Client: The target is a NIF system FeS cluster assembly NifU C-terminal domain-containing protein: MREKVIQVLEQVRPFLQRDGGDVEFVDVDENGVVKVKLRGACGSCPGALYTLKNGIERTLKQHVPEVKEVVRVE

The starting antibody Fv, numbered sequentially along each chain, is: VH: EVQLVESGGGLVQPGGSLRLSCAASGFTISNLYMHWVRQAPGKGLEWVAYINPGRGTTDYADSVKGRFTISADTSKNTAYLQMNSLRAEDTAVYYCSRTDEDLNFIRELAYWGQGTLVTVSS VL: DIQMTQSPSSLSASVGDRVTITCRASQAIKNAVAWYQQKPGKAPKLLIYAAALLQSGVPSRFSGSGSGTDFTLTISSLQPEDFATYYCQSLDKKATFGQGTKVEIK

Predicted starting complex, target first:
């Protein structure tokens, strides 16, 4: 699970970086809760980061069925 | 569900004008990349233009720049392509397409309409 | 602008064959590539995005690979419904398409 999550996140990072943002893998637990650090183009506006989190979560769930949710950490 | 319906195609003479519409339902276009992509008979896909209404950004293929204008009316949830100074080589099926809402940062063309035919002939 | 060059322009294959289609970008674009399938008289359908990520609802016999300038779409075991034309597309800058690859029954 951990390796696949990291692989998927690495595939989406270039698109975030194109707009001045990024995603960093922090951890994943046995329950499929993935922790990430997110930076968006609008300088960490809460609404923009929530939208990015939703897109990353959807991508992870599609490609890593064991993922239950993605949470943003500082 | 998500639906895109193109309209406004038809027969027009060279030098003429035509406005295409893309009526969207099942989602709101206000902060998505909406695209026009065309396909001449028997040929491949050619990207034409995009708009993101919320960002106020547009871009065009060099082949149509200065002649075509993409726009959107968010109150009608509709994107438009104004085509002026039409040429025979603009003859094509014109598709409307959009990105996925949550994957808008990737800009892949996840949803497509069925297309509308524009024929430019003298 | 990014130019996308597909090869081959057409191929003939039998059901069950492994099919490989390539696409080359004129500049390095990391993984900013999508692949589409189009059947006659129909709109294109997204198969692969970000070079290797499978779109929801697309059969697992489709896969994508590549980074930089060289990209590949593979169909591991061709099915009757896979006879179609396939396009690569740059997701970087303008949405430039390759010229297409027609997959025909042998």
């Amino acid at each position: 699970m951990r390796e696949k999550v990291i692989q998927v996140l690495e595939q989406v990072r270039p698109f975030l970086q194109r707009d001045g943002g990024d995603v960093e893998f922090v951890d994943v637990d046995e329950n499929g809760v993935v922790k990430v650090k997110l930076r968006g183009a609008c300088g960490s506006c809460p609404g923009a980061l929530y939208t990015l989190k939703n897109g990353i979560e959807r991508t992870l769930k599609q490609h890593v069925p064991e993922v239950k949710e993605v949470v943003r950490v500082e | 569900e998500v639906q895109l319906v193109e309209s406004g195609g038809g027969l027009v003479q060279p030098g003429g004008s035509l406005r295409l519409s893309c009526a969207a339902s099942g989602f709101t276009i206000s902060n998505l990349y909406m695209h026009w992509v065309r396909q001449a008979p028997g040929k491949g896909l050619e990207w034409v233009a995009y708009i993101n209404p919320g960002r106020g950004t547009t871009d065009y293929a060099d082949s149509v720049k200065g002649r075509f204008t993409i726009s959107a009316d968010t109150s009608k949830n509709t994107a438009y392509l104004q085509m002026n100074s039409l040429r025979a080589e603009d003859t094509a099926v014109y598709y409307c397409s959009r990105t996925d809402e949550d994957l808008n940062f990737i800009r892949e063309l996840a949803y497509w309409g069925q297309g509308t035919l524009v024929t430019v002939s003298s | 602008d990014i130019q996308m060059t597909q090869s081959p322009s057409s191929l003939s294959a039998s059901v069950g064959d492994r099919v490989t289609i390539t696409c080359r970008a004129s500049q390095a674009i990391k993984n900013a590539v999508a692949w589409y399938q189009q059947k006659p008289g129909k709109a294109p359908k997204l198969l692969i995005y970000a070079a290797a990520l499978l779109q929801s609802g697309v059969p697992s016999r489709f896969s994508g690979s590549g980074s930089g300038t060289d990209f590949t779409l593979t169909i591991s075991s061709l099915q009757p419904e896979d006879f179609a034309t396939y396009y690569c597309q740059s997701l970087d800058k303008k949405a430039t398409f390759g010229q297409g690859t027609k997959v025909e029954i042998k």

Consultant: All structures and outcomes here are computed predictions, and none is a measurement.

Client: What does VH D100T with VL S56I do?

Consultant: It gives a predicted loss of binding. In CDR-H3, D100 forms a salt bridge with target R58, which neutral threonine cannot replace. VL position 56 only grazes target Q62 as either residue. The missing bridge is the likelier cause, though the paired substitutions leave that open.

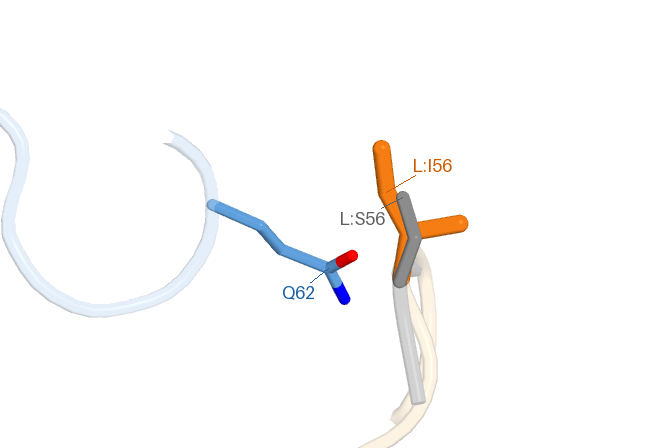
VL S56I beside target Q62, with the old side chain gray, the new one orange and the target blue. Only one of the repeated predictions is pictured each time, with dashes for its possible hydrogen bonds; the text counts only contacts that most of the models share.

Client: And VH N52H/D102E?

Consultant: Predicted affinity increases, and this variant becomes the reference. E102 keeps the aspartate's salt bridge to target R58 and, being one methylene longer, also lies against target T51, N54 and G55. Position 52 in CDR-H2 has no stable contact before or after, so the glutamate's reach plausibly explains the gain.

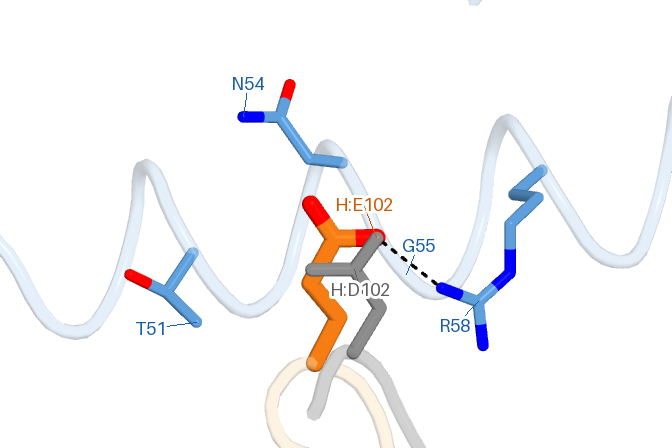
VH D102E with target T51, N54, G55 and R58.

Client: What about VH E102K with VL A50V?

Consultant: That is a large predicted loss. Lysine rests against target R58, replacing a salt bridge with neighboring positive charges, and gives up the other glutamate contacts. V50 in CDR-L2 stays on target F15 and adds a backbone hydrogen bond to Q11, so I suspect the charge reversal.

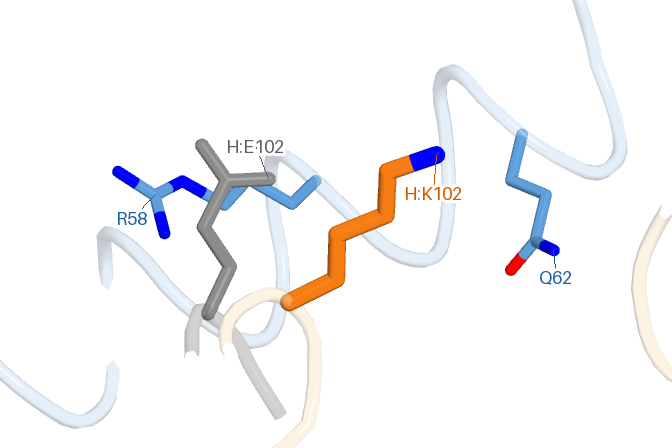
VH E102K with target R58 and Q62, the old binder overlaid on the new pose.

Client: How does VH T99L fare?

Consultant: It is predicted to impair binding severely. T99 makes no lasting target contact, yet with leucine the complex cannot be modelled reliably. Contacts don't explain this; the larger side chain may disturb the base of CDR-H3 in this reference.

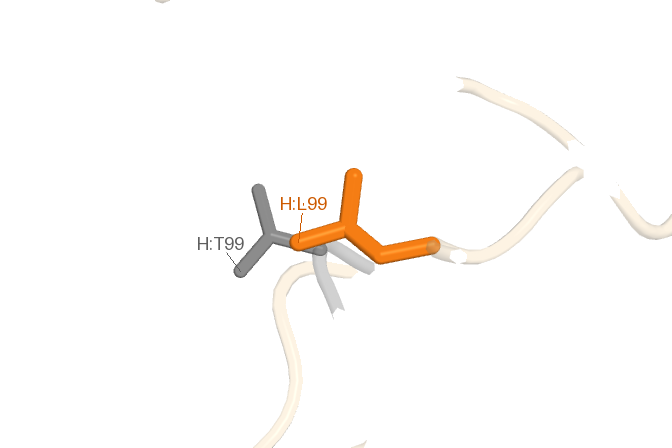
VH T99L, with no target residue near enough to draw.

Client: What happens with VH Y33A?

Consultant: Predicted affinity decreases sharply, and the binding orientation becomes uncertain. Y33 in CDR-H1 has no steady hold on the target either. Its ring may support the neighboring loops, a job too large for alanine.

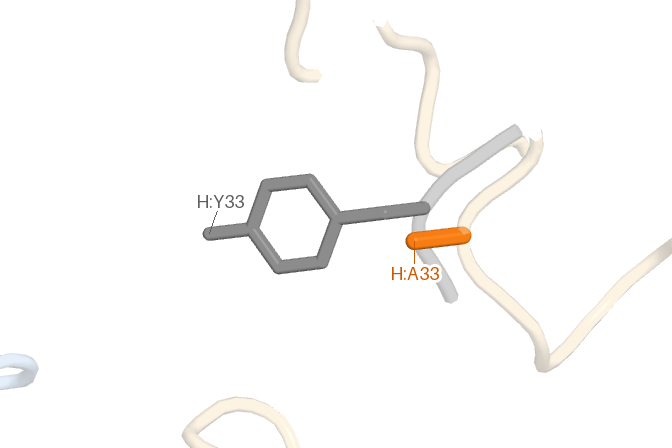
VH Y33A, with no target residue in range.

Client: And VH R107P with VL Q55P?

Consultant: The result is a large predicted loss, with no dependable pose. R107 sits near the like charge of target R18, and Q55 just brushes target Q62. Proline restricts the backbone and removes its amide hydrogen, so either substitution could distort its loop, outweighing any relief of repulsion.

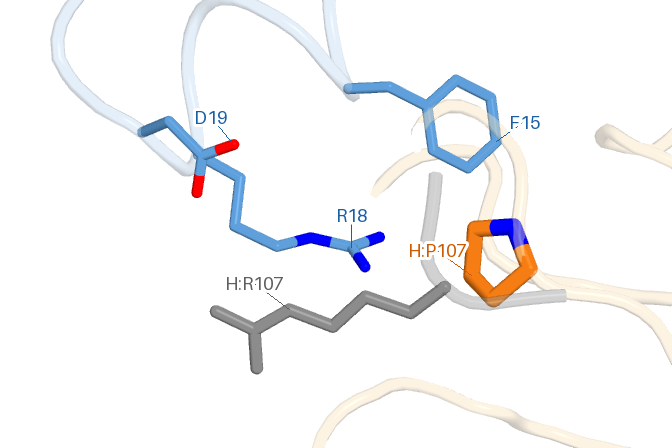
VH R107P with target F15, R18 and D19.

Client: What does VH D100S do alone?

Consultant: Predicted affinity decreases. Serine loses the salt bridge to target R58 and finds no other partner, while VH E102 slips off target T51. This single substitution supports the idea that position 100 needs its negative charge.

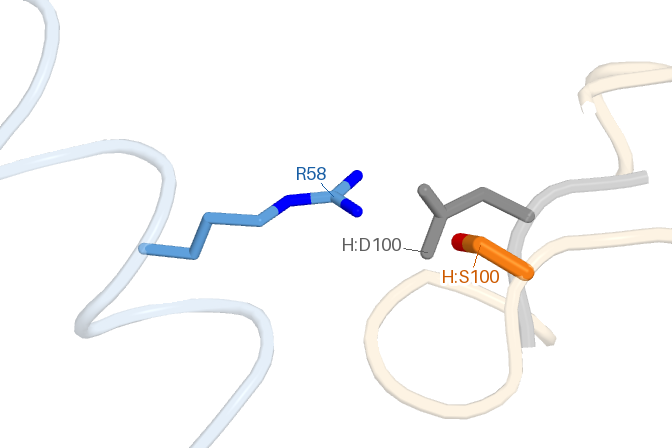
VH D100S beside target R58.

Client: How about VL L91E/K94R in CDR-L3?

Consultant: The pair is predicted to impair binding greatly, and no trustworthy pose emerges. L91 leans on target F15 and hydrogen-bonds through its backbone to target R18, whereas K94 has no stable contact. Putting a carboxylate against a nonpolar ring is the more probable problem.

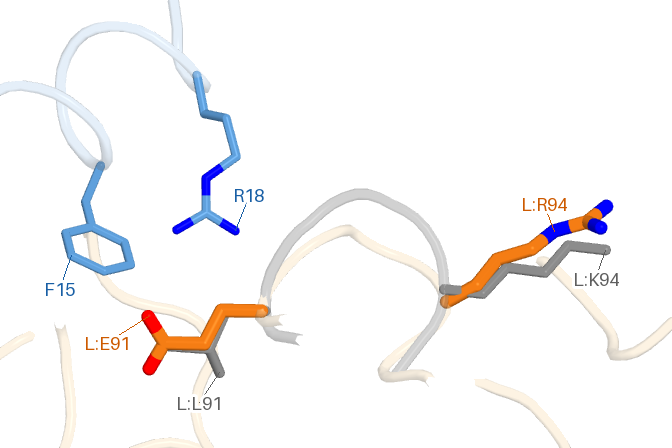
VL L91E/K94R with target F15 and R18.

Client: What about VH T57S with VL A52V/K94R?

Consultant: This brings a predicted gain and becomes the reference. In CDR-L2, A52 scarcely reaches target Q11, but the larger valine packs against it. VH 57 and VL 94 stay without steady contacts. Valine offers the visible explanation, though it is not isolated, and R94 is evidently tolerable here.

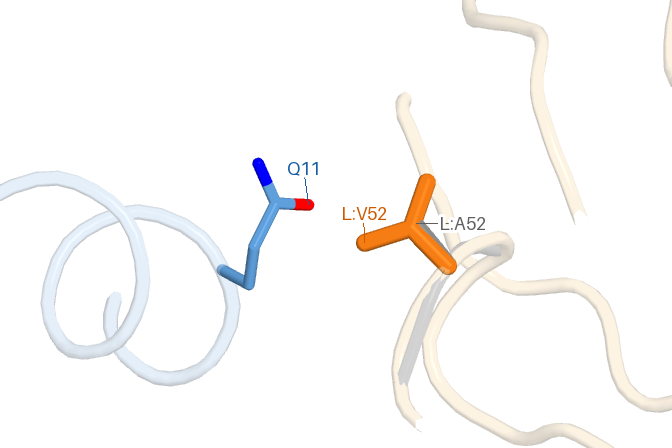
VL A52V beside target Q11.

Client: And VH E108M?

Consultant: It is predicted to improve binding, so it joins the reference. Neither residue makes a steady target contact, which leaves the gain unexplained at the interface. An indirect effect on CDR-H3 is possible.

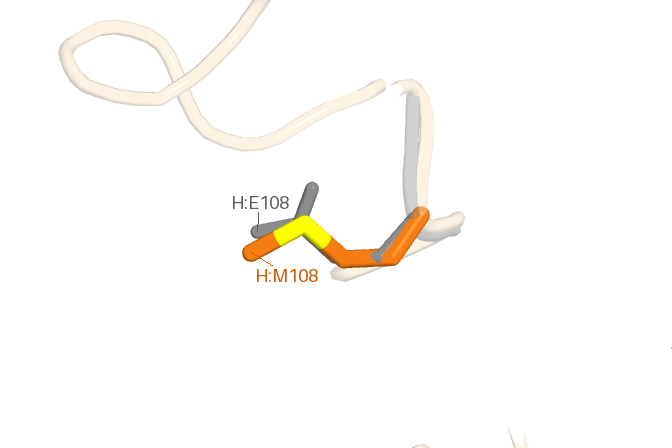
VH E108M, with no target residue close enough to show.

Client: What comes of VH D100N with VL L91Y?

Consultant: Predicted affinity decreases steeply, with no reliable placement of the antibody. Asparagine lacks the charge that pairs D100 with target R58, and tyrosine may be too bulky for leucine's place against target F15. Either or both could be responsible.

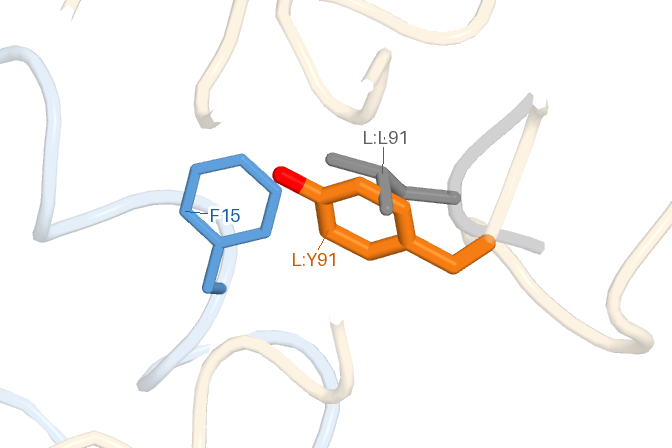
VL L91Y beside target F15.

Client: And VH E102D/M108Q with VL V52A?

Consultant: Together they give a predicted loss. D102 retains target R58 and G55 but falls short of T51 and N54, and A52 loses target Q11. Q108, like methionine, has no stable contact. All three undo substitutions from earlier gains, so their shares cannot be separated.

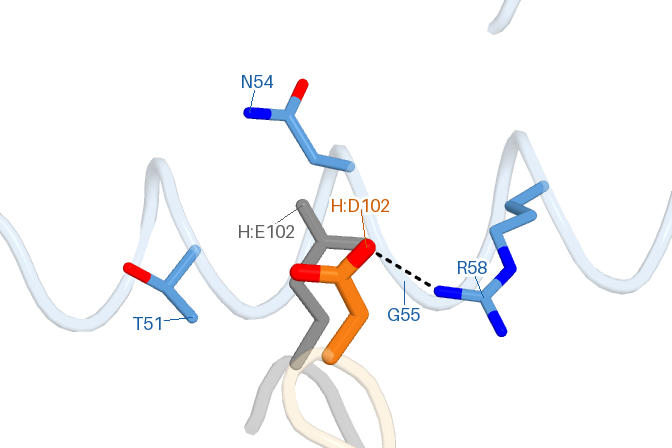
VH E102D with target T51, N54, G55 and R58.

Client: What if VH E102D comes with VL Y49F?

Consultant: Then the predicted loss is large. D102 keeps its salt bridge but leaves target T51. Framework Y49 skims target T59 and H63, while phenylalanine, lacking the hydroxyl, skims only T59. VH F105 also loses target V12 and L52 and its backbone hydrogen bond to R18, suggesting a wider shift in fit.

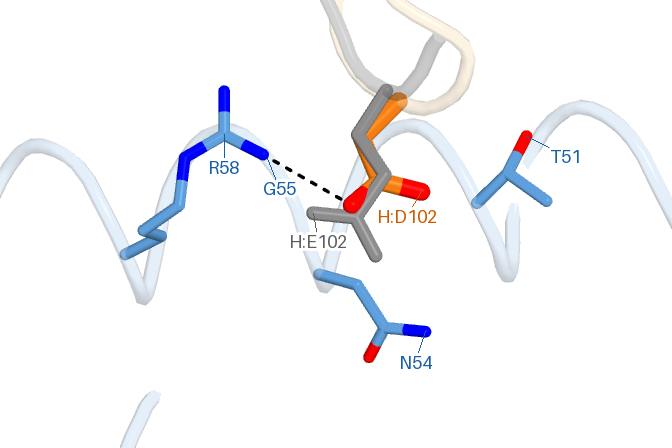
VH E102D shown against target T51, N54, G55 and R58.

Client: How does VH D100W/F105V with VL S56Y do?

Consultant: It is predicted to impair binding heavily. F105 in CDR-H3 spans a hydrophobic patch of target V12, F15, L16 and L52, and the smaller valine reaches only F15 and L16. W100 trades the salt bridge for a glancing touch on target T59, while Y56 remains marginal at Q62. Both VH changes probably contribute.

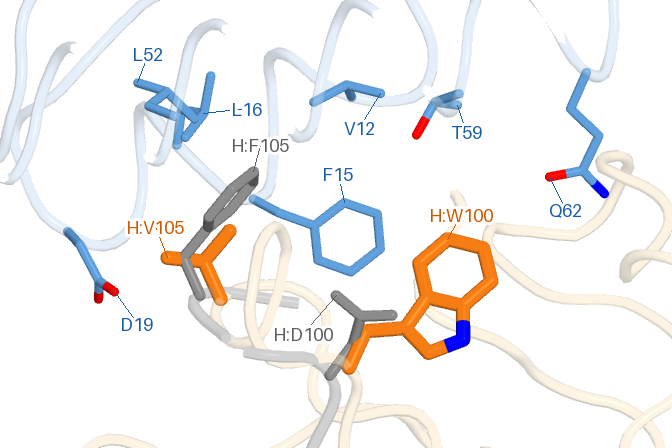
VH D100W/F105V with target V12, F15, L16, D19, L52, T59 and Q62.

Client: And VL S56H on its own?

Consultant: A large predicted loss follows. Serine just grazes target Q62, and histidine adds only a light touch on R58. Elsewhere, VH F105 loses target L52 and its hydrogen bond to R18, and VH I106 leaves target F15. Bulk at this edge may shift the antibody, consistent with the isoleucine and tyrosine variants.

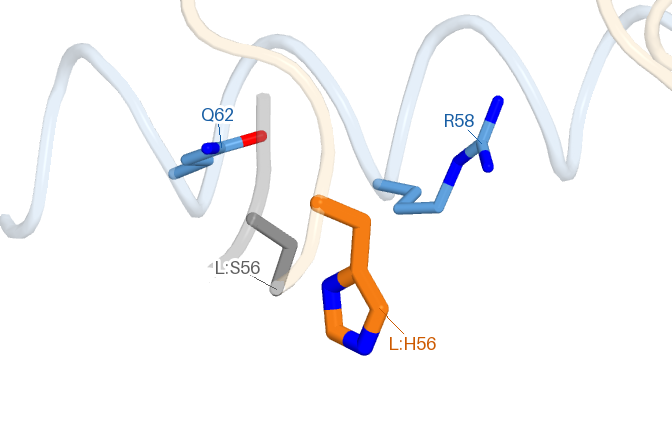
VL S56H with target R58 and Q62.

Client: What does VH T99L do in the present reference?

Consultant: Predicted affinity is essentially unchanged, and the reference stays. Position 99 still has no steady contact; VH R107 gains a salt bridge to target D19, while VH E102 loses G55. The earlier severe loss therefore seems to depend on the surrounding sequence, perhaps nearby VH 108, though four positions have changed since.

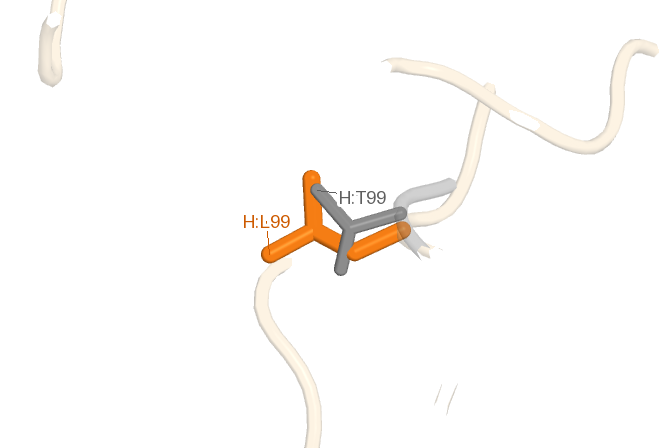
VH T99L, again with no target residue in range.

Client: What about VL N31S/A50L?

Consultant: Predicted affinity decreases. In CDR-L1, N31 hydrogen-bonds to target Q11 and its backbone and also lies against F15; the shorter serine merely rests on Q11. L50 stays on F15, but VL V52 and L53 lose Q11. New contacts from VH Y33 and R55 to target D19 apparently do not compensate.

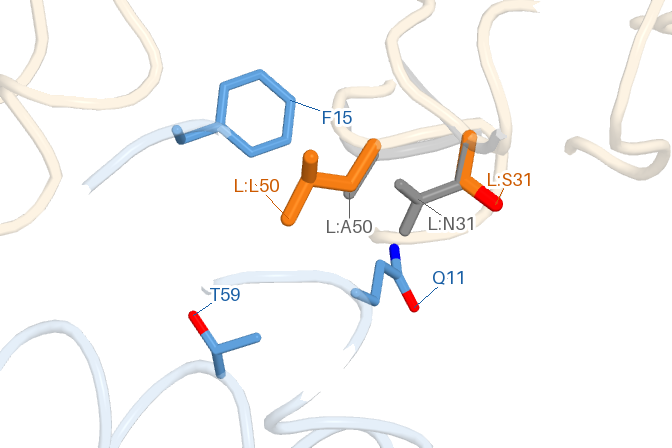
VL N31S/A50L with target Q11, F15 and T59, the old binder overlaid on the new pose.

Client: Which design is best overall?

Consultant: The one carrying VH N52H/T57S/D102E/E108M and VL A52V/K94R, with a large predicted gain over the start and a confidently modelled interface: VH: EVQLVESGGGLVQPGGSLRLSCAASGFTISNLYMHWVRQAPGKGLEWVAYIHPGRGSTDYADSVKGRFTISADTSKNTAYLQMNSLRAEDTAVYYCSRTDEELNFIRMLAYWGQGTLVTVSS VL: DIQMTQSPSSLSASVGDRVTITCRASQAIKNAVAWYQQKPGKAPKLLIYAAVLLQSGVPSRFSGSGSGTDFTLTISSLQPEDFATYYCQSLDKRATFGQGTKVEIK

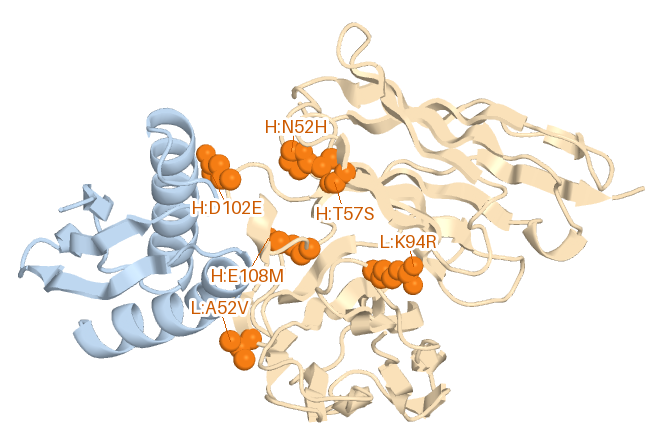
The final complex, with the target pale blue, the binder pale orange and the changed side chains as orange spheres.

Client: What does this target want from a binder?

Consultant: The predictions favor nonpolar cover for its helical surface around F15. That means a large aromatic at VH 105, also reaching target V12, L16 and L52, supported by VH I106 and VL A32, A50 and L91. Target R58 suits two acidic partners, aspartate at VH 100 and the longer glutamate at VH 102. Target Q11 suits a hydrogen-bonding amide at VL 31 and modest hydrophobic bulk at VL 52 and 53. Away from direct contact, methionine at VH 108 and tyrosine at VH 33 are favored.

The predictions argue against neutralizing or reversing the acids, shrinking VH F105 or enlarging VL S56. Prolines at VH 107 and VL 55, and a charged or bulkier residue at VL 91, also look risky, although those appear only in combinations.